# Mutating a minibinder against pyridoxamine 5'-phosphate oxidase

The target was pyridoxamine 5'-phosphate oxidase from Cellulomonas.

Target sequence: MSAAGGARLTSQRVWTTLARQSFLVVAMVNRRGEGRSVGVSPAVDGDTVWFAAHGTDWKVDHLRHQPEVSLTVPVRRGGVLALVAPIPPATITCRATAEVLPVDRAPATVRRRLLMGQDVEKAVAAGTVMVRLTPHGDFVTYGVGVPLRTMLDTERARGRVPVARG

Starting minibinder: SPDKGYAQVDDEDEPESHLEFIKEFEPILEAAFEEAARNGGRLSAASRRKYRAQLKAVFKRMLAYYKKNDAESYRFFSEFYKKHLQ

Folding the sequences together gives this model.
């Protein structure tokens, strides 16, 4: 909602930026009200974000019972300059609903990216499942859609756009 | 292998002068990556010093330009130079 920080930011631009990232954090709250978090390697398909996990992982058991999560995506900024100087990352944050699914229910592009060449039958035999995250509400951003010189100014660097694309 | 994601990400919100400096950094990094690829993914200490010096020279010109023409960018990038390249 910031007029300065989000003037050129769109939901499509945030999705495009998110889809380029190789890492995000899933934040959860367990039955005792304790915060838990885990880093995952995502693949984006349409308006959903997927990751693979072993079906017996604690996070999979959790998501079957409490599917409402928060996602935080660190976003690399600076391009080639990040190789010569540390550039603070930007962030995208949103809420999402998780669903644990068999591997064969994931789109082919998601399977190809997340299984890294392993075929579906071998992945299933190894206990692999897919998690589909469906973001909802708004994306909240810091440092997305602004020049690098603005990133440390929180008020000017802040953005908010709907998850839904127009 | 090199992280090509950095080389492929253009930031549409940056001023044209910033993008022109990026064009000066790119061939230096490309040369370093090509040399490393020929040598098993590694650079000698002499090569690392050479490429670092070349990158620092471009960075100093960028800072001089920003000091004169874009005070906000100068403040932002000079802090990183002092901490990491000096």
């Amino acid at each position: 909602m910031s007029a300065a920080g989000g003037a050129r930011l769109t939901s499509q631009r945030v999705w495009t930026t998110l889809a380029r990232q190789s890492f995000l954090v899933v934040a959860m709250v367990n039955r005792r009200g304790e915060g838990r978090s885990v880093g995952v390697s995502p693949a984006v398909d349409g308006d959903t974000v997927w990751f693979a996990a072993h079906g017996t992982d604690w996070k999979v058991d959790h998501l079957r019972h409490q599917p409402e999560v928060s996602l935080t995506v660190p976003v690399r900024r600076g391009g080639v300059l990040a190789l010569v100087a540390p550039i603070p990352p930007a962030t995208i944050t949103c809420r999402a609903t998780a669903e644990v699914l068999p591997v064969d229910r994931a789109p082919a592009t998601v399977r190809r990216r997340l299984l890294m060449g392993q075929d579906v039958e071998k992945a299933v035999a190894a206990g692999t499942v897919m998690v589909r995250l469906t973001p909802h509400g708004d994306f909240v951003t810091y440092g997305v859609g602004v020049p690098l010189r603005t990133m440390l100014d929180t008020e000017r660097a802040r953005g908010r756009v709907p998850v839904a694309r127009g | 292998s090199p992280d090509k994601g950095y080389a492929q990400v253009d930031d549409e919100d940056e001023p044209e002068s910033h993008l022109e400096f990026i064009k000066e950094f790119e061939p230096i990094l490309e040369a370093a990556f090509e040399e490393a690829a020929r040598n098993g993914g590694r650079l000698s200490a002499a090569s690392r010093r050479k490429y670092r010096a070349q990158l620092k020279a471009v960075f100093k010109r960028m800072l001089a330009y920003y000091k004169k023409n874009d005070a906000e960018s100068y403040r932002f990038f000079s802090e990183f130079y002092k901490k990491h390249l000096q």

All structures and binding outcomes here were computed, not measured.

## Helix 3 and the binder's N-terminal loop

The first mutant, H84F, replaced a helix 3 histidine that rested against the target's Pro86. It was predicted to match the starting design, which remained the parent, the best design so far. Phe84 met the same proline, suggesting that either ring could serve.

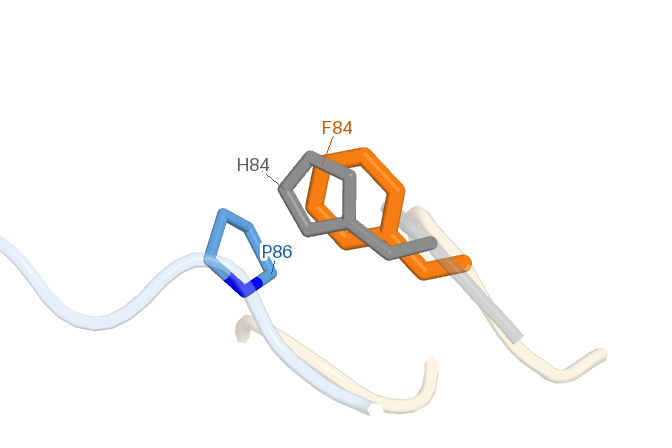
H84F beside target Pro86, with the old side chain gray, the new one orange and the target blue. The close-ups each come from a single predicted structure, whose polar contacts are dashed; the text follows the consensus of the predictions, so the two can differ.

D13K+L55F changed Asp13, a loop residue that formed a salt bridge with target Arg13 and touched Gly145 and Val146, and Leu55 of helix 2, which met target Val84. Predicted binding was worse than the parent's. The mutant could not be placed reliably on the target. Lysine facing arginine may have been repelled, but the bulkier Phe55 could also have been responsible.

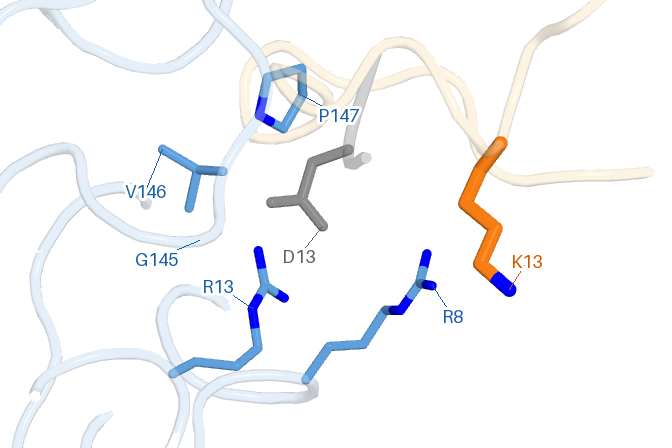
D13K, overlaid on the parent's pose, near target Arg8, Arg13 and Gly145 to Pro147.

F80L altered Phe80 of helix 3, which lay against the target's Pro86, Ile87 and Pro88. The change greatly increased predicted affinity, and this mutant became the parent. Leu80 only grazed that loop, and binder Ser73 lost contact with target Arg149. Contacts alone did not explain the gain; perhaps the ring had been too bulky for the helix to settle comfortably.

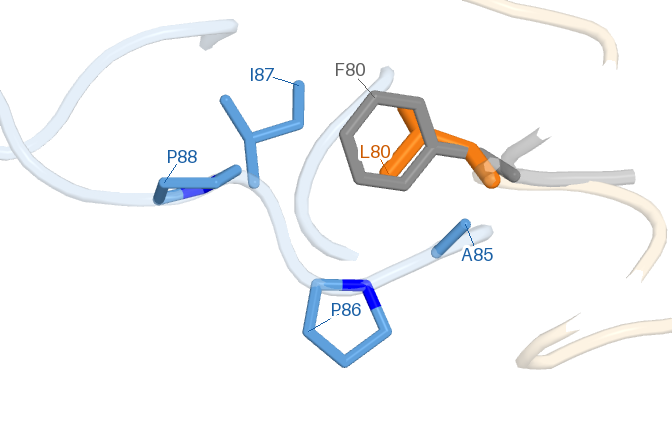
F80L beside target Ala85, Pro86, Ile87 and Pro88.

## Around the target's hydrophobic patch

H18F replaced a helix 1 histidine that just brushed target Leu81 and Leu148. The mutant was predicted to match the parent and was not kept. Phe18 settled against both leucines, but binder Glu12 and Asp13 each gave up some packing, which may have offset the benefit.

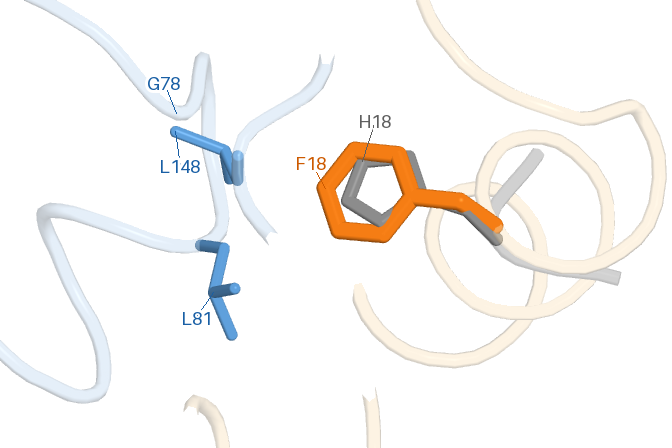
H18F with target Gly78, Leu81 and Leu148.

D3L changed a loop aspartate that had no lasting contact with the target. Modelled binding was better than the parent's, so D3L joined F80L. Leu3 lightly touched target Val80 and Leu83, while binder Glu26 left Val80. A nonpolar side chain probably suited this greasy surface better than a charge, which is costly to strip of water.

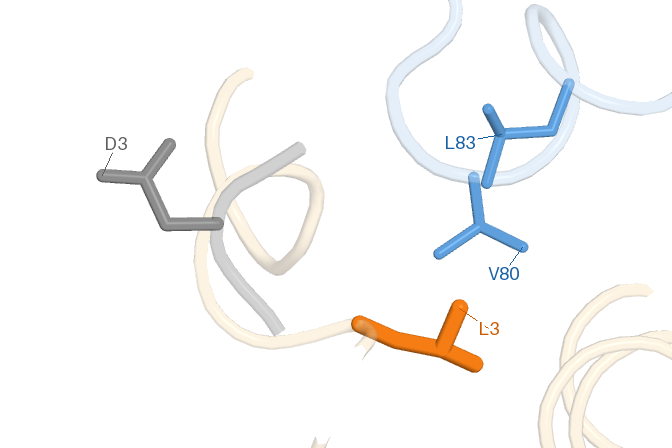
D3L near target Val80 and Leu83, with the old binder overlaid on the new pose.

H18F was then tried on this new parent, where His18 still only skimmed target Leu81 and Leu148. It did not appreciably alter predicted affinity and was set aside. Phe18 again engaged both leucines, and binder Phe59, Asp70 and Leu80 gained contacts, so a fuller interface did not guarantee a better outcome.

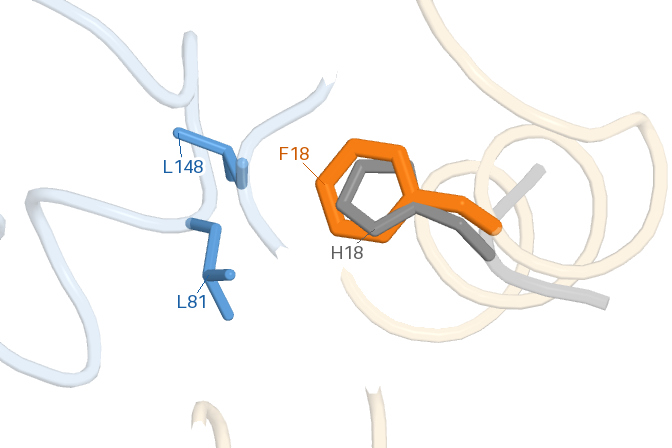
H18F beside target Leu81 and Leu148.

## The binder's acidic loop

D11L replaced another loop aspartate without a steady partner on the target. The mutant was predicted to match the parent, which stayed. Unlike Leu3, Leu11 found nothing to touch, suggesting that added hydrophobicity needed a suitable surface within reach.

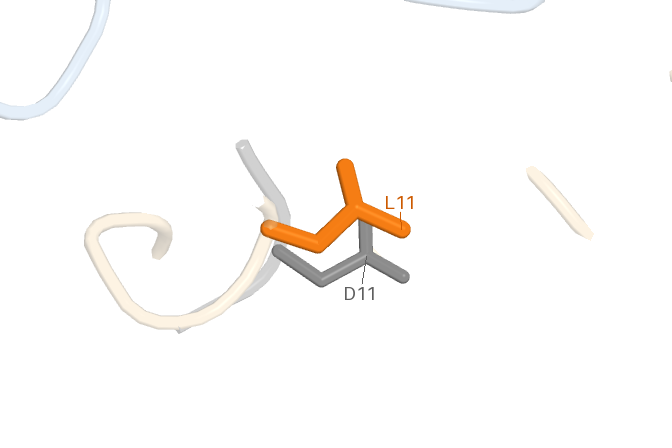
D11L, with no target residue near enough to draw.

E14L+F25Y changed the loop and helix 1. Glu14 had formed a salt bridge with target Arg77, lain against Pro147 and Leu148, and hydrogen-bonded to the Leu148 backbone; Phe25 had touched target Leu81 and Val84. Predicted binding was far worse than the parent's. Leu14 kept only the packing against Leu148, and neighbouring Asp13 lost its salt bridge, while Tyr25 added target Val80. Lost polar anchoring was the likely cost, although the tyrosine's share could not be separated.

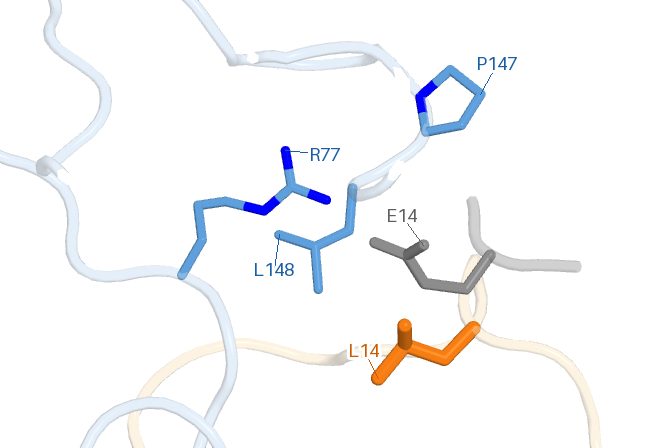
E14L with target Arg77, Pro147 and Leu148.

D13Y+E14D altered the adjacent acids that paired with target Arg13 and Arg77. The change decreased predicted affinity. Tyr13 stayed against target Gly145 to Pro147 and reached Ala7 but had no salt bridge. The shorter Asp14 kept its salt bridge and hydrogen bond but lost its packing. Either loss could have mattered.

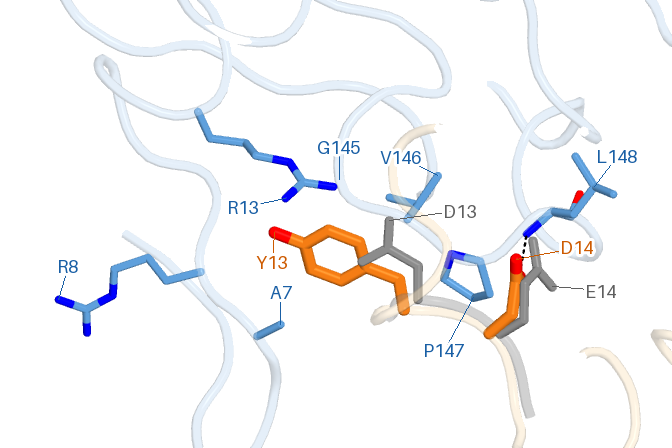
D13Y+E14D among target Ala7, Arg8, Arg13 and Gly145 to Leu148.

## Helices 1 and 2 against the hydrophobic patch

L29F enlarged a helix 1 leucine that touched target Leu83. The mutant was predicted to underperform the parent by a wide margin. Phe29 reached target Val80, Leu83 and Val84, but binder Leu55 lost its hold on Val84. The ring probably crowded an already well-fitted patch.

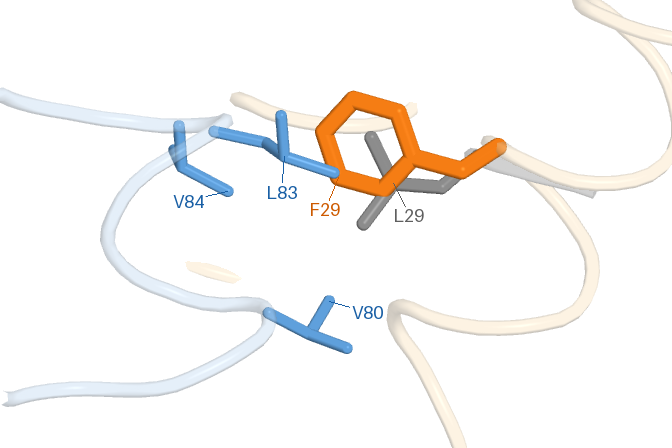
L29F against target Val80, Leu83 and Val84.

L29V+F59H shortened that same leucine and replaced Phe59 of helix 2, which rested on target Val84. Computed binding was much worse than the parent's. Val29 touched target Val80 instead of Leu83, His59 made no stable contact, and binder Tyr6, Ile22 and Phe25 each lost some packing. The smaller residue, the more polar one, or both may have loosened the hydrophobic cluster.

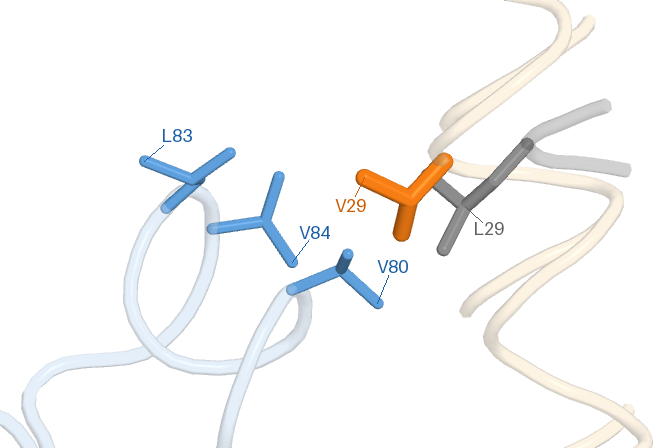
L29V beside target Val80, Leu83 and Val84.

## Along the target's Gly145 to Arg156 stretch

D70W+E72Y put aromatic rings in place of two acids. Asp70, in a loop, had grazed target Arg149; Glu72, in helix 3, had leaned on Arg149 and formed a salt bridge with Arg156. The change sharply decreased predicted affinity. No reliable pose emerged, so lost charge pairing and excess bulk remained only plausible explanations.

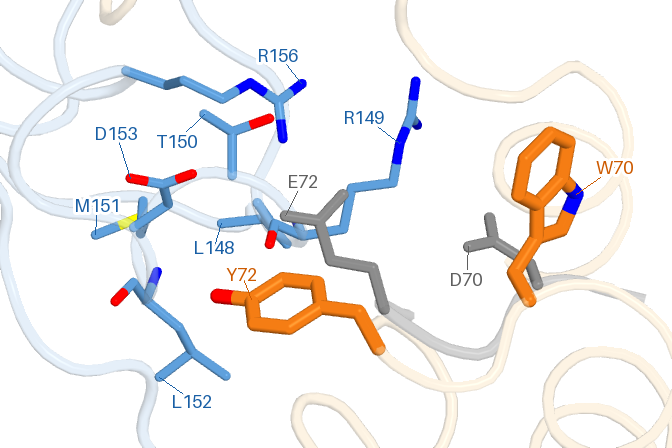
D70W+E72Y, overlaid on the parent's pose, near target Leu148 to Asp153 and Arg156.

E14P replaced the glutamate that linked target Arg77 with the Leu148 backbone. The mutant was predicted to fall far short of the parent. Pro14 made no lasting contact, and binder Asp13 let go of target Arg13, Gly145 and Val146. Proline lacks a carboxylate and restricts the backbone, so it probably both removed an anchor and reshaped the loop.

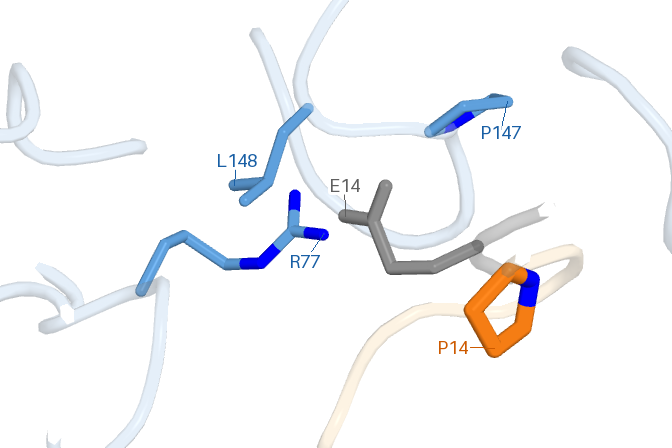
E14P with target Arg77, Pro147 and Leu148.

E14R reversed the charge on that same partner of target Arg77. Predicted binding was worse than the parent's. Arg14 found no steady partner, perhaps repelled by Arg77, and Asp13 again lost those contacts. Binder Glu12, however, took up target Gly145 and Val146, which may have made the loss milder than with proline.

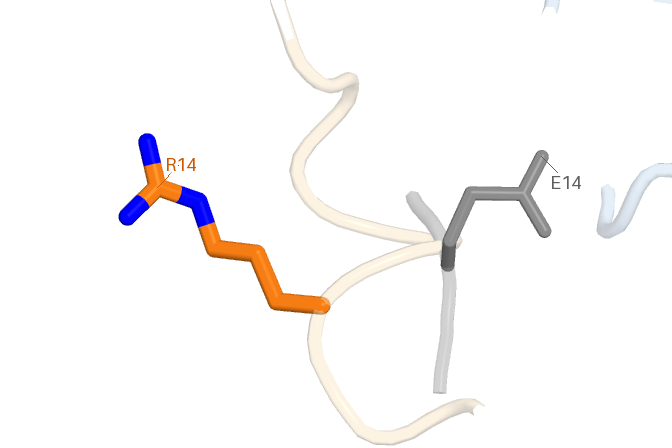
E14R, with the old binder overlaid on the new pose and no target residue near enough to draw.

H18F+E79I changed His18, which brushed target Leu81 and Leu148, and Glu79 of helix 3, which had no stable target contact. The pair increased predicted affinity, and this mutant became the parent. Phe18 lay against both leucines, and Ile79 met target Leu152. Since H18F alone had been neutral on the same parent, the gain apparently required the new hydrophobic side chain at 79, acting either by itself or with Phe18.

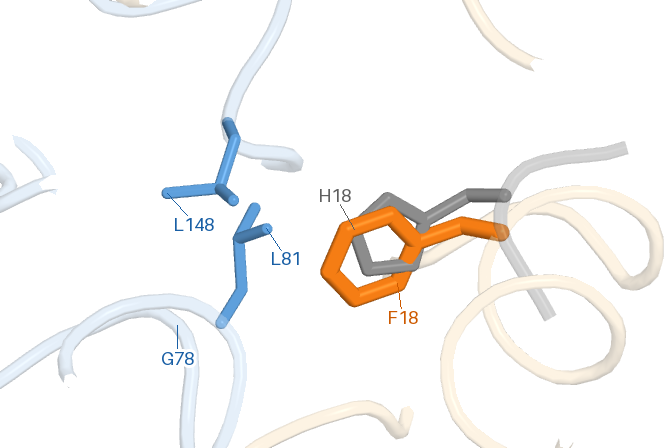
H18F near target Gly78, Leu81 and Leu148.

E12N+F18P replaced Glu12, which lay against target Arg13 in a salt bridge, and the phenylalanine covering target Leu81 and Leu148. The mutant was predicted to underperform the parent severely. Asn12 only skimmed Arg13, Pro18 held no contact, and binder Leu3 and Asp13 lost packing. Removing the charge may have loosened the loop, and proline may have distorted helix 1, but neither mutation was tested alone.

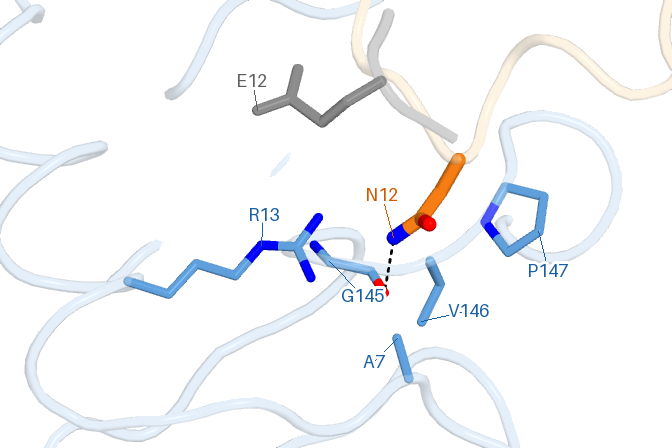
E12N near target Ala7, Arg13 and Gly145 to Pro147, with the old binder overlaid on the new pose.

## The whole interface

The best design carried D3L+H18F+E79I+F80L and was predicted to bind far better than the start.

Final sequence: SPLKGYAQVDDEDEPESFLEFIKEFEPILEAAFEEAARNGGRLSAASRRKYRAQLKAVFKRMLAYYKKNDAESYRFFSILYKKHLQ

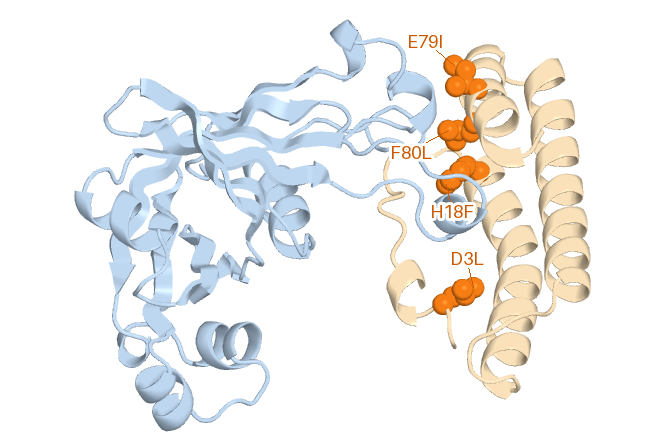
The final complex, with the target pale blue, the binder pale orange and the side chains of D3L+H18F+E79I+F80L as orange spheres.

The predictions favored a closely fitted hydrophobic face over target Val80, Leu81, Leu83 and Val84, supplied by binder Leu3, Tyr6, Ile22, Phe25, Leu29, Phe33, Leu55 and Phe59. Binder Phe18, Phe76, Phe77 and Ile79 extended it across target Leu148 and Leu152. Fit appeared to count for more than bulk: leucine was preferred to phenylalanine at binder positions 29 and 80, while position 84 accepted either ring tried.

Around that face, the predictions favored binder acids opposite target arginines: Glu12 and Asp13 at Arg13, Glu14 at Arg77 and the Leu148 backbone, Asp70 at Arg149, and Glu72 at Arg156. Every mutant that altered one of these acids fared worse, though only Glu14 was changed on its own. The models thus argued against removing or reversing those charges, crowding the hydrophobic patch, and placing proline at the binder's contact positions.